The target was a large polyvalent protein associated domain-containing protein from Parapedobacter.

Target sequence: MEKSEDTFEIRLAGRLMDKPVLIRPEQTTDGIPVYHCLLEGRSISQLRQEPSGEWTQIWGDFPPEIIRQLGESIMQHMG

Starting minibinder sequence: SLSPNERAVLRLIEKAEPIPYDFLLFVAEQVGTAEALQKRRDELIEKFMNMLRYHAKHDGLELTPKLEELARRRVEETFEKVIREMQ

Computed backbone of the complex, before any changes:
């Protein structure tokens, strides 16, 4: 299995998300899980779950509600 | 002669090079005009700089002021490229 190739799709409601957001799980060198978000092959954001359980956007332009929805979907997919 | 830290930071910046362009194109498509994108210039550049700071920190690297200035100038150049393509 490829390390960064456990990608999966998330579909969100709304005009910003009328196409799937592809999620590529990654890790920092010190082992922090981070989630690369791609739209149509373009890297548009990277998310992380803080130790508190809160989802934060390392970089990108998603509004807070979308970040929360992406985080919930990521957790559901990852189990 | 570059220090090991400087070499590693430059590699990080080079690996991240396509991201500012792709990110800025995505935002440009959302805001629709070069004028709207220009209004968010400093905010968007700083979002990318924060990305570099985050990954440098977790790679154990130091983004010195000189390296930050280099990375910022490259993102500024990319921003202006996107603006030109919209006009």
């Amino acid at each position: 299995m490829e390390k960064s190739e456990d990608t999966f799709e998330i579909r969100l409601a709304g005009r910003l998300m009328d196409k799937p957001v592809l999620i590529r799980p990654e890790q920092t060198t010190d082992g922090i899980p981070v989630y690369h978000c791609l739209l149509e092959g373009r890297s548009i954001s990277q998310l992380r779950q803080e130790p508190s359980g809160e989802w934060t956007q390392i970089w990108g332009d998603f509004p807070p509600e979308i970040i929360r929805q992406l985080g919930e979907s990521i957790m559901q997919h990852m189990g | 002669s570059l220090s090991p830290n400087e070499r590693a930071v430059l590699r990080l910046i080079e690996k991240a090079e396509p991201i500012p362009y792709d990110f800025l194109l995505f935002v440009a498509e959302q805001v629709g005009t070069a004028e709207a994108l220009q209004k968010r210039r400093d905010e968007l550049i700083e979002k990318f700089m924060n990305m570099l700071r985050y990954h440098a920190k977790h790679d154990g690297l130091e983004l010195t002021p000189k390296l930050e200035e280099l990375a910022r100038r490259r993102v500024e150049e990319t921003f202006e490229k996107v603006i030109r393509e919209m006009q």

All structures here were computed, so every effect on binding is a prediction rather than a measurement.

## Round 1: E43D, D59T

Against the parent sequence (the best design so far, initially the starting one), E43D with D59T was predicted to bind worse. On binder helix 2, E43 had sat near the like-charged target D61, while D59 had hydrogen-bonded to target T29. The variant could not be placed reliably, so loss of that bond was only a possible cause.

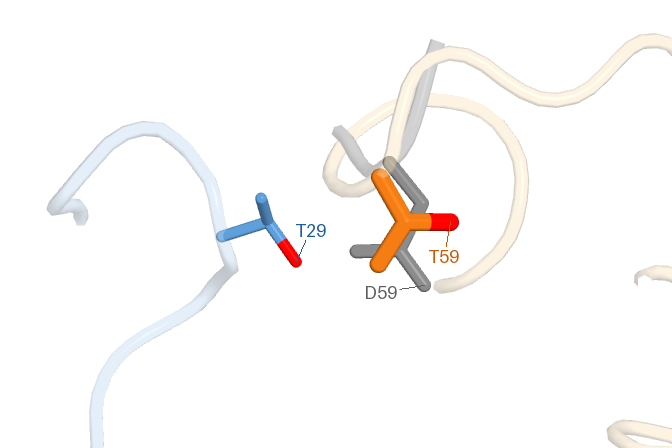
D59T beside target T29, overlaid on the earlier pose, with the old side chain gray, the new one orange and target residues blue. Only one of the repeated predictions is pictured each time, with dashes for its possible hydrogen bonds; the description keeps to bonds found in a majority of the models.

## Round 2: F23W, R40Y

In predicted binding, the F23W and R40Y variant was impaired. F23, on binder helix 1, had rested against target W59, G60 and D61, and R40, on helix 2, had formed a salt bridge with that same D61. No dependable pose emerged, but tyrosine lacks arginine's charge, and tryptophan may have been too bulky.

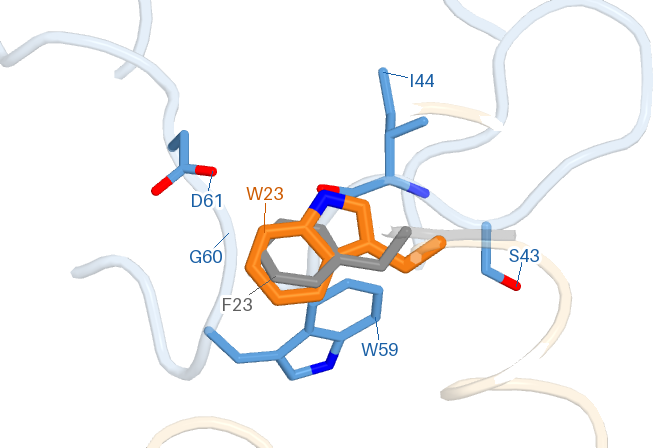
F23W with target I44, W59, G60 and D61.

## Round 3: I19P, E29A, Y54R, D59N

In the models, I19P, E29A, Y54R and D59N together appeared to compromise binding. Binder I19 had touched target W59, E29 had paired with target R42, and Y54 and D59 had hydrogen-bonded to target R48 and T29, respectively. The new arrangement was uncertain. Proline may have disturbed helix 1, and alanine could not keep the salt bridge.

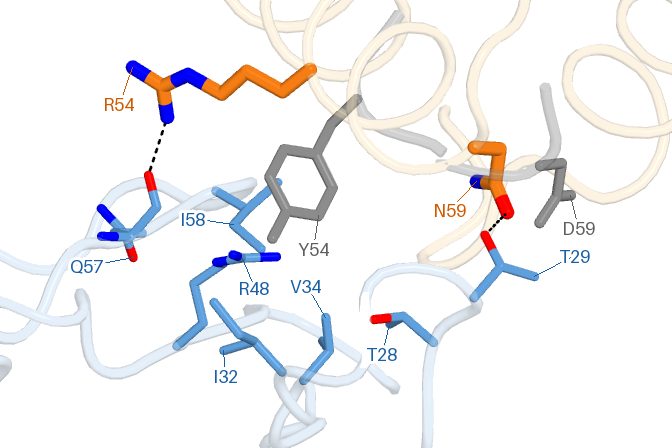
Y54R and D59N near target T29, V34, R48 and I58.

## Round 4: F26W, R40N, K47H, H55S

The predicted effect of F26W, R40N, K47H and H55S was to weaken binding greatly. Binder F26 had lain against target L39 and I44. Along helix 2, R40, K47 and H55 had made polar links to the target's D61, G60 backbone and Q46, respectively. Their shorter replacements may have fallen out of reach, though no trustworthy pose confirmed it.

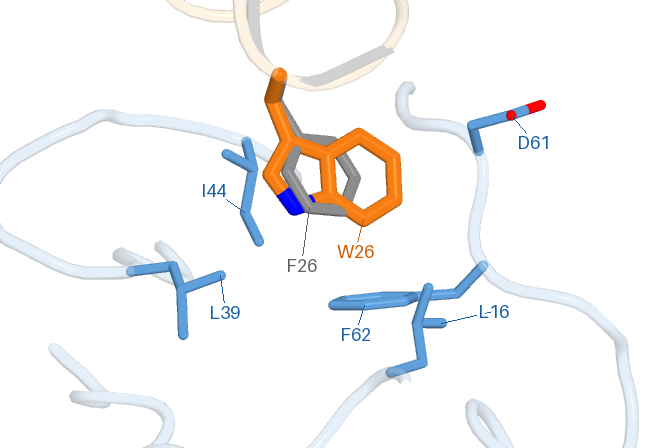
F26W overlaid on the earlier pose, with target L16, L39, I44 and F62.

## Round 5: L25K, H58R

Compared with the parent sequence, L25K with H58R was computed to bind worse. Binder L25 had leaned on target R42, where lysine would bring two positive charges together. Binder H58 had touched target T28 and hydrogen-bonded to the target's loop residue D30, a fit that the longer arginine might not reproduce. The variant's own contacts were unresolved.

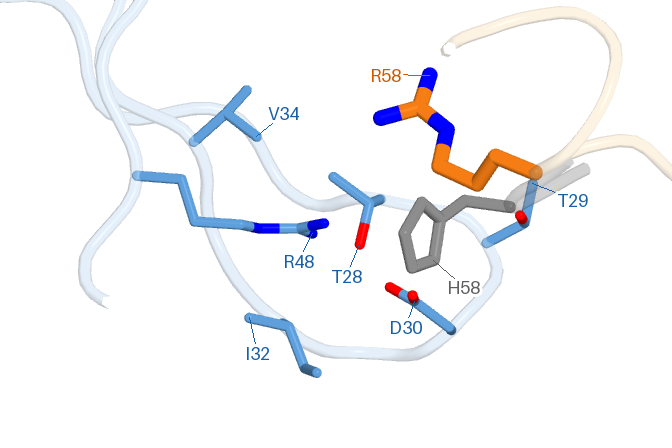
H58R near target T28, T29, D30 and I32.

## Round 6: F23L, F26R, Q30L, M51Q

Binding-wise, the variant with F23L, F26R, Q30L and M51Q was predicted to be severely impaired. Binder F23 and M51 had both contacted target W59, and F26 had met target L39 and I44, while Q30 had no steady partner. Poorer nonpolar packing around the target's tryptophan was plausible, but the complex was too uncertain to show it.

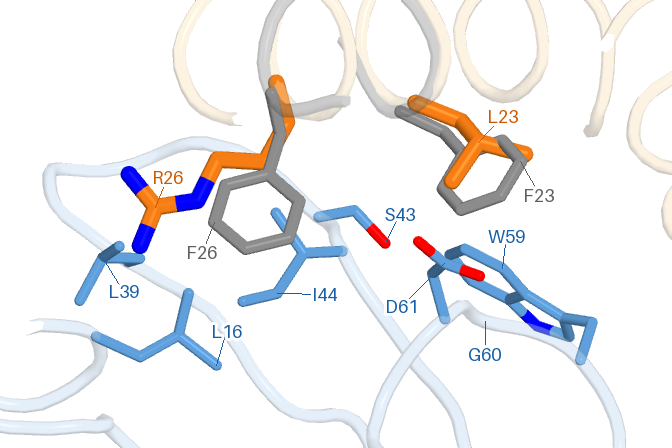
F26R and F23L overlaid on the earlier pose, with target L39, I44 and W59.

## Round 7: D22H, H55Y

According to the prediction, D22H with H55Y appeared to compromise binding. Binder D22 had lain against target R42, a favorable neighbor for an acid, and binder H55 had hydrogen-bonded to target Q46. No reliable placement was found. Losing the negative charge or crowding the hydrogen-bond site with a larger ring could each have contributed.

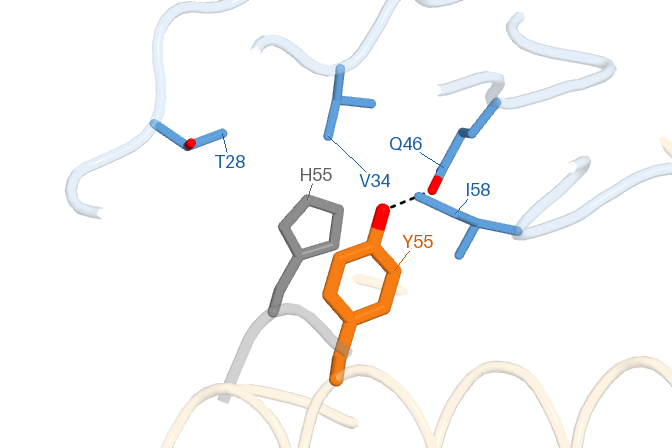
H55Y with target T28, V34, Q46 and I58.

## Round 8: F26Q, H58R

What F26Q and H58R did to modeled binding was weaken it sharply. They replaced the binder ring that met target L39 and I44 and the histidine bonded to target D30, leaving the pose in doubt. H58R had now featured in two losses, but never alone, so its share was unknown.

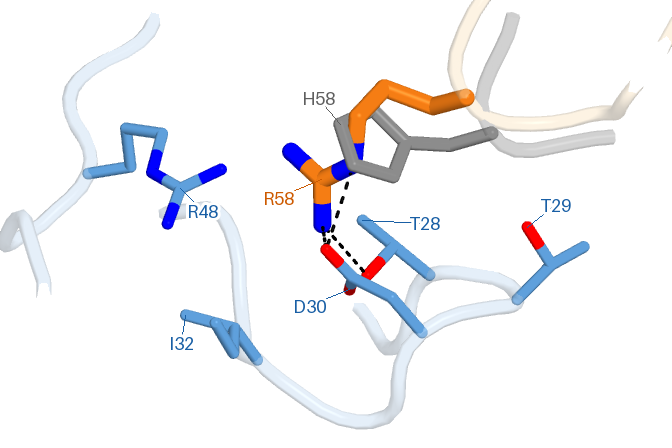
H58R with target T28, D30, I32 and R48.

## Round 9: Y54F

Set against the parent sequence, Y54F was predicted to bind better. On binder helix 2, tyrosine had hydrogen-bonded to target R48 and touched target I58. Phenylalanine gave up the bond but nestled among the target's strand residues T28, V34, R48 and I58. Nearby, binder H58 gained a backbone-to-backbone hydrogen bond with target D30 and a contact with target I32.

Because this substitution came alone, the gain could be assigned to removing one hydroxyl group. This partly nonpolar patch apparently valued a well-seated ring above the hydrogen bond. Y54F entered the parent sequence.

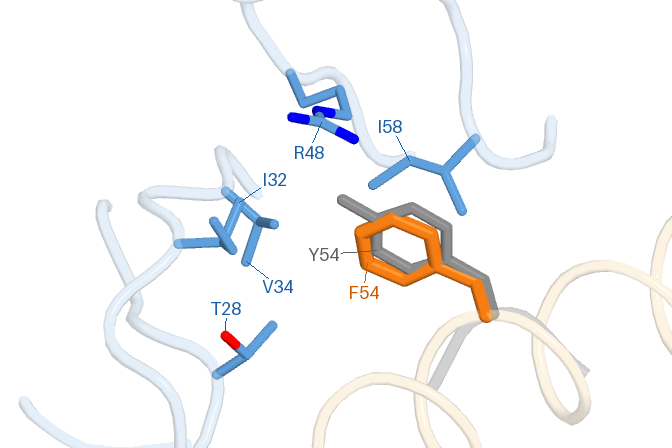
Y54F among target T28, I32, V34, R48 and I58.

## Round 10: L25P, R40A, F54M, D59T

In predicted binding, the L25P, R40A, F54M and D59T variant was heavily impaired. It had no credible pose, but chemistry suggested several costs. Proline could distort binder helix 1, alanine could not pair with target D61, methionine lacked the ring that had met target V34 and I58, and threonine might miss the bond to target T29.

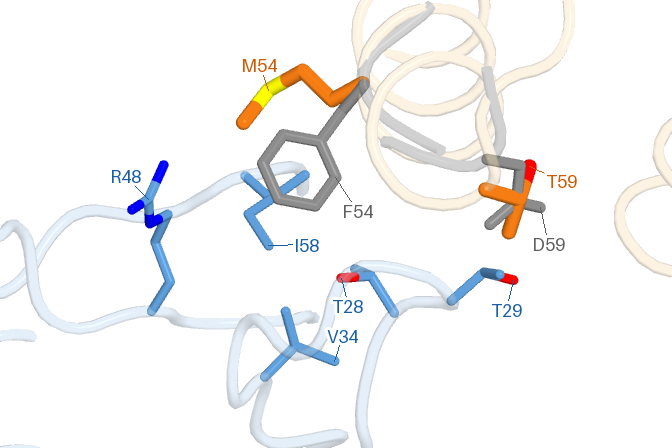
F54M and D59T overlaid on the earlier pose, with target T29, V34, R48 and I58.

## Round 11: R40K, F54R

In the models, R40K with F54R appeared to compromise binding badly, and the new contacts could not be established. Lysine kept the charge that had paired with target D61, though with less reach. F54R seemed the harsher change, since it would put a positive charge beside target R48 and the nonpolar target residues V34 and I58.

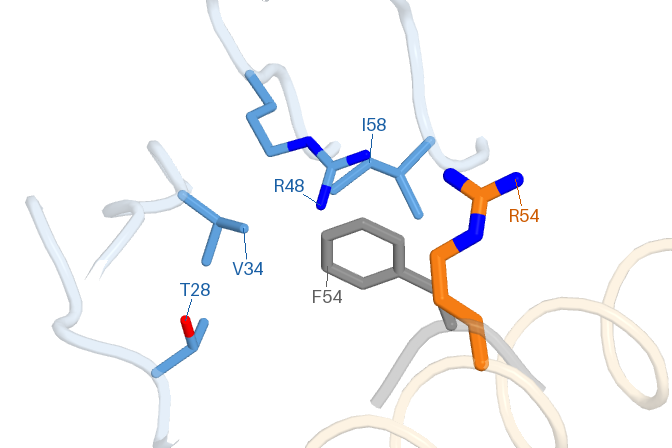
F54R with target T28, V34, R48 and I58.

## Round 12: I19M, P20A, F26N, L67M

The computed effect of I19M, P20A, F26N and L67M was to strengthen binding greatly. On binder helix 1, M19 kept isoleucine's contact with target W59 and also reached target S43. A20 grazed target W59, where proline had made no steady contact. N26 still touched target I44 but no longer L39, and M67, on binder helix 3, had no steady target partner, like the leucine before it.

Elsewhere, binder M51, H55 and D59 gained contacts with target I58, V34 and T29, respectively, while binder F23 lost target I44 and binder F54 lost target T28. Methionine and alanine suit helices better than isoleucine and proline, so helix 1 may have settled more comfortably, although no substitution could be credited individually. All four were carried forward.

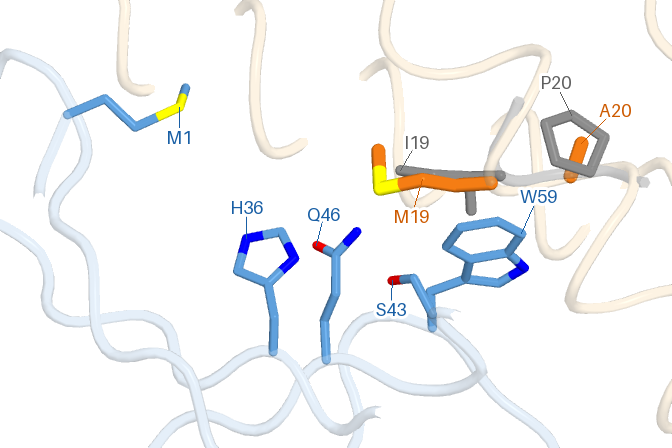
I19M and P20A with target H36, S43, Q46 and W59.

## Round 13: F23W, N26R, E29K, R40H

Relative to the new parent sequence, the F23W, N26R, E29K and R40H variant was predicted to bind far worse. Binder E29 and R40 had formed salt bridges with target R42 and D61. Lysine reversed the first charge and histidine largely removed the second, while the other substitutions added bulk near target W59 and I44. Without a reliable pose, these remained likely costs only.

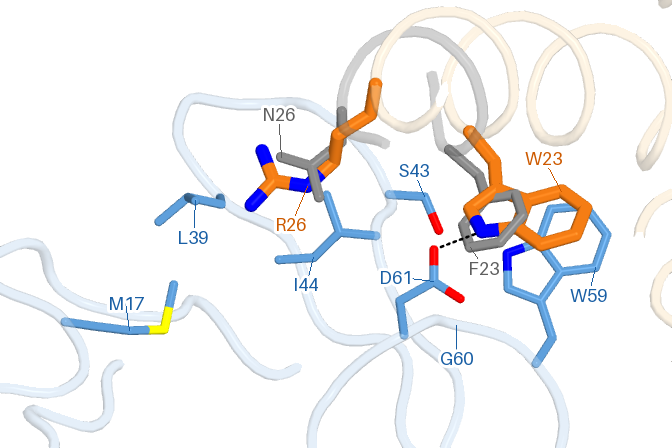
F23W and N26R with target L39, I44, W59 and D61.

## Round 14: L25M, F54W

Binding-wise, the L25M and F54W variant was modeled as greatly impaired. Binder M25 only brushed target R42, on which leucine had rested. Binder W54 kept target V34, R48 and I58 and added T28 and I32.

Elsewhere, binder K47 gained a salt bridge with target D61, binder D22 reached target S43, and binder M19 traded target S43 for H36. However, binder M51 and H55 lost target I58 and V34. The larger ring may have displaced these neighbors, but the contacts did not clearly explain so large a drop.

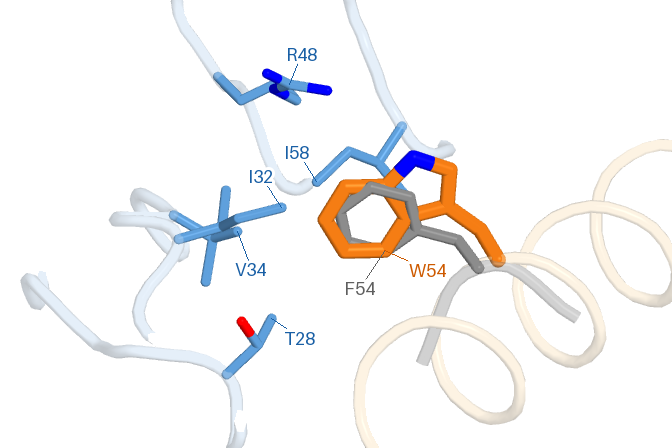
F54W among target T28, I32, V34, R48 and I58.

## Round 15: F23M, R41K

According to the prediction, F23M with R41K appeared to boost binding. Binder F23 had contacted target W59, G60 and D61; methionine kept the first two and exchanged D61 for the nonpolar target I44. Binder K47 gained a salt bridge with target D61, perhaps because the slimmer methionine left the acid more accessible.

Binder position 41 had no steady target contact before or after, making F23M the likelier contributor, though it was not tested alone. Both substitutions joined the parent sequence.

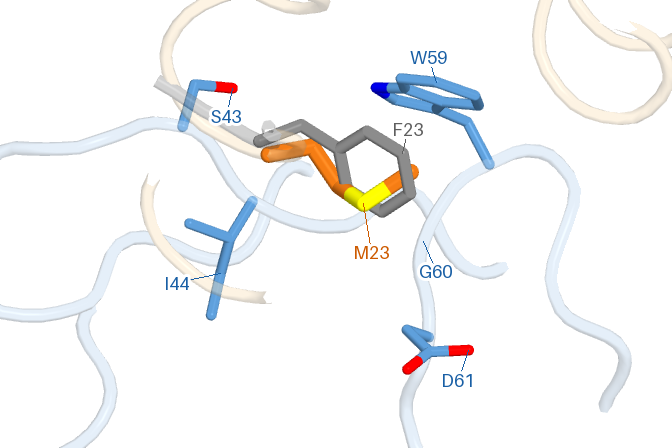
F23M with target S43, I44, W59, G60 and D61.

## Round 16: E29Y, R40M

What E29Y and R40M did to predicted binding was weaken it severely. Both replaced a charged binder residue with a neutral one, ruling out their salt bridges to target R42 and D61. The variant's placement was uncertain, but the result suggested that at least one of those pairings mattered.

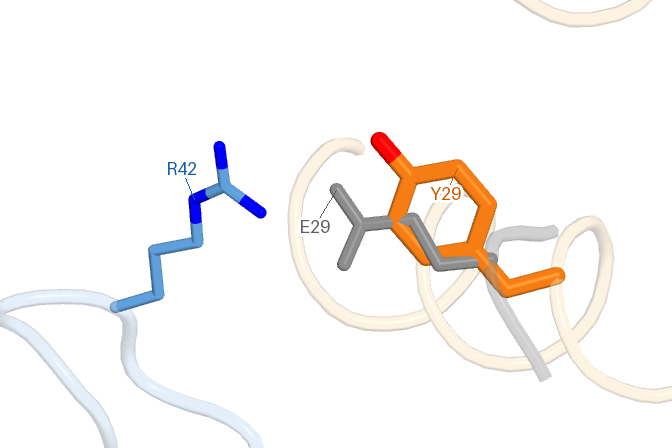
E29Y beside target R42.

## Round 17: M19I, D22I, M23V, E43Q

Against the parent sequence, the M19I, D22I, M23V and E43Q variant was computed to bind far worse, and it adopted a different pose. Binder M19 had skimmed target H36, S43, Q46 and W59, whereas I19 lay against target I44, W59, G60 and D61. Binder I22 lost aspartate's hydrogen bond to the target S43 backbone and met target M17, I44 and F62.

Binder V23 left methionine's site for target D61, and binder Q43 had no steady partner. Three beta-branched side chains may have fitted helix 1 poorly, outweighing any relief from removing the acid near target D61.

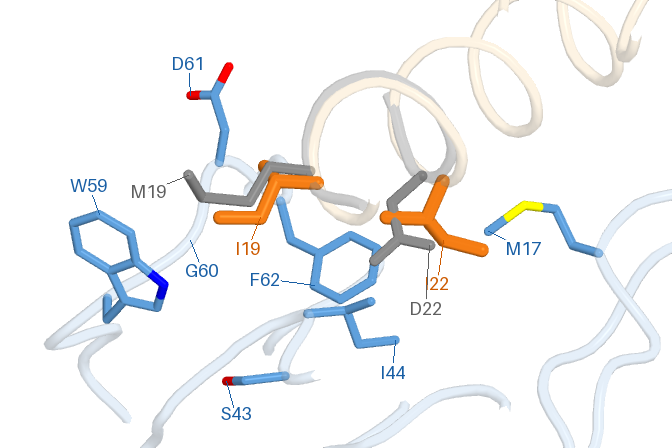
D22I and M19I, with the old binder overlaid on the new pose, near target M17, I44, W59 and F62.

## Round 18: M19R, H55F

In predicted binding, the M19R and H55F variant was strongly impaired. Binder H55 had both touched target V34 and hydrogen-bonded to target Q46, and phenylalanine could not supply that bond. Arginine added charge where binder M19 had lightly met target H36 and W59. No convincing pose was available to separate these possibilities.

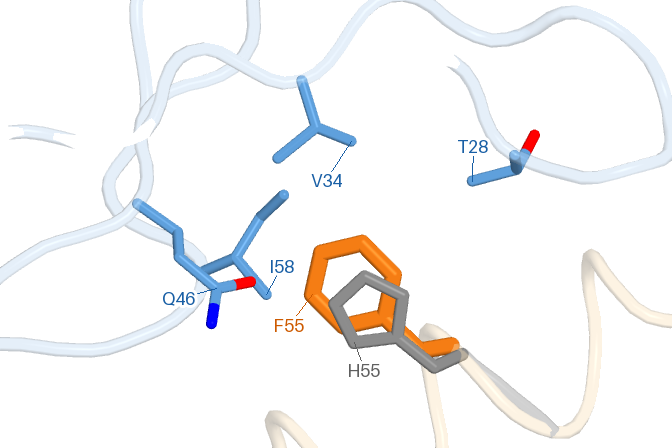
H55F overlaid on the earlier pose, with target T28, V34, Q46 and I58.

## What the predictions favored

The best design came from round 15 and carried I19M, P20A, F23M, F26N, R41K, Y54F and L67M. It was predicted to bind far better than the start, with a confidently modeled interface.

Final sequence: SLSPNERAVLRLIEKAEPMAYDMLLNVAEQVGTAEALQKRKDELIEKFMNMLRFHAKHDGLELTPKMEELARRRVEETFEKVIREMQ

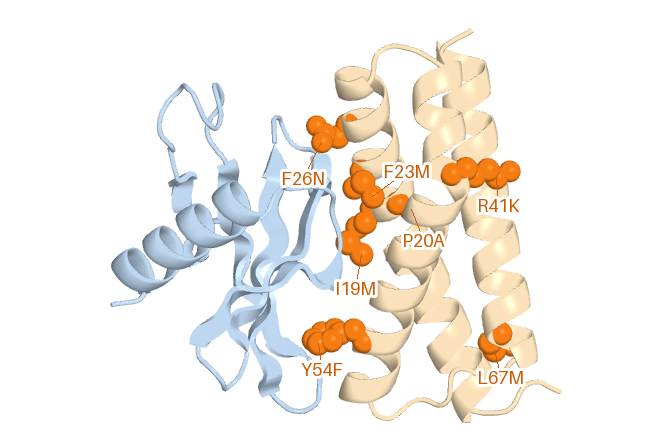
The final complex, with the target pale blue, the binder pale orange and side chains that differ from the start as orange spheres.

The predictions favored moderately sized nonpolar side chains on the target's strands: binder M23, F48 and M51 around target W59, and binder F54 against target V34 and I58. Phenylalanine over tyrosine at 54 was the only preference isolated. Helix-friendly M19 and A20 and the small, polar N26 were favored as part of a group.

Around this packing, the favored binders kept complementary charges, with E29 facing target R42, and R40 and K47 facing target D61. The final binder also held hydrogen bonds from D22, H55, H58 and D59 to the target's S43 backbone, Q46, D30 and T29, respectively.

The predictions disfavored combinations that removed those polar partners, put proline at binder position 19 or 25, placed tryptophan at 23, 26 or 54, or introduced arginine at 19, 26, 54 or 58. Because these substitutions always came with others, each was a warning rather than an established rule.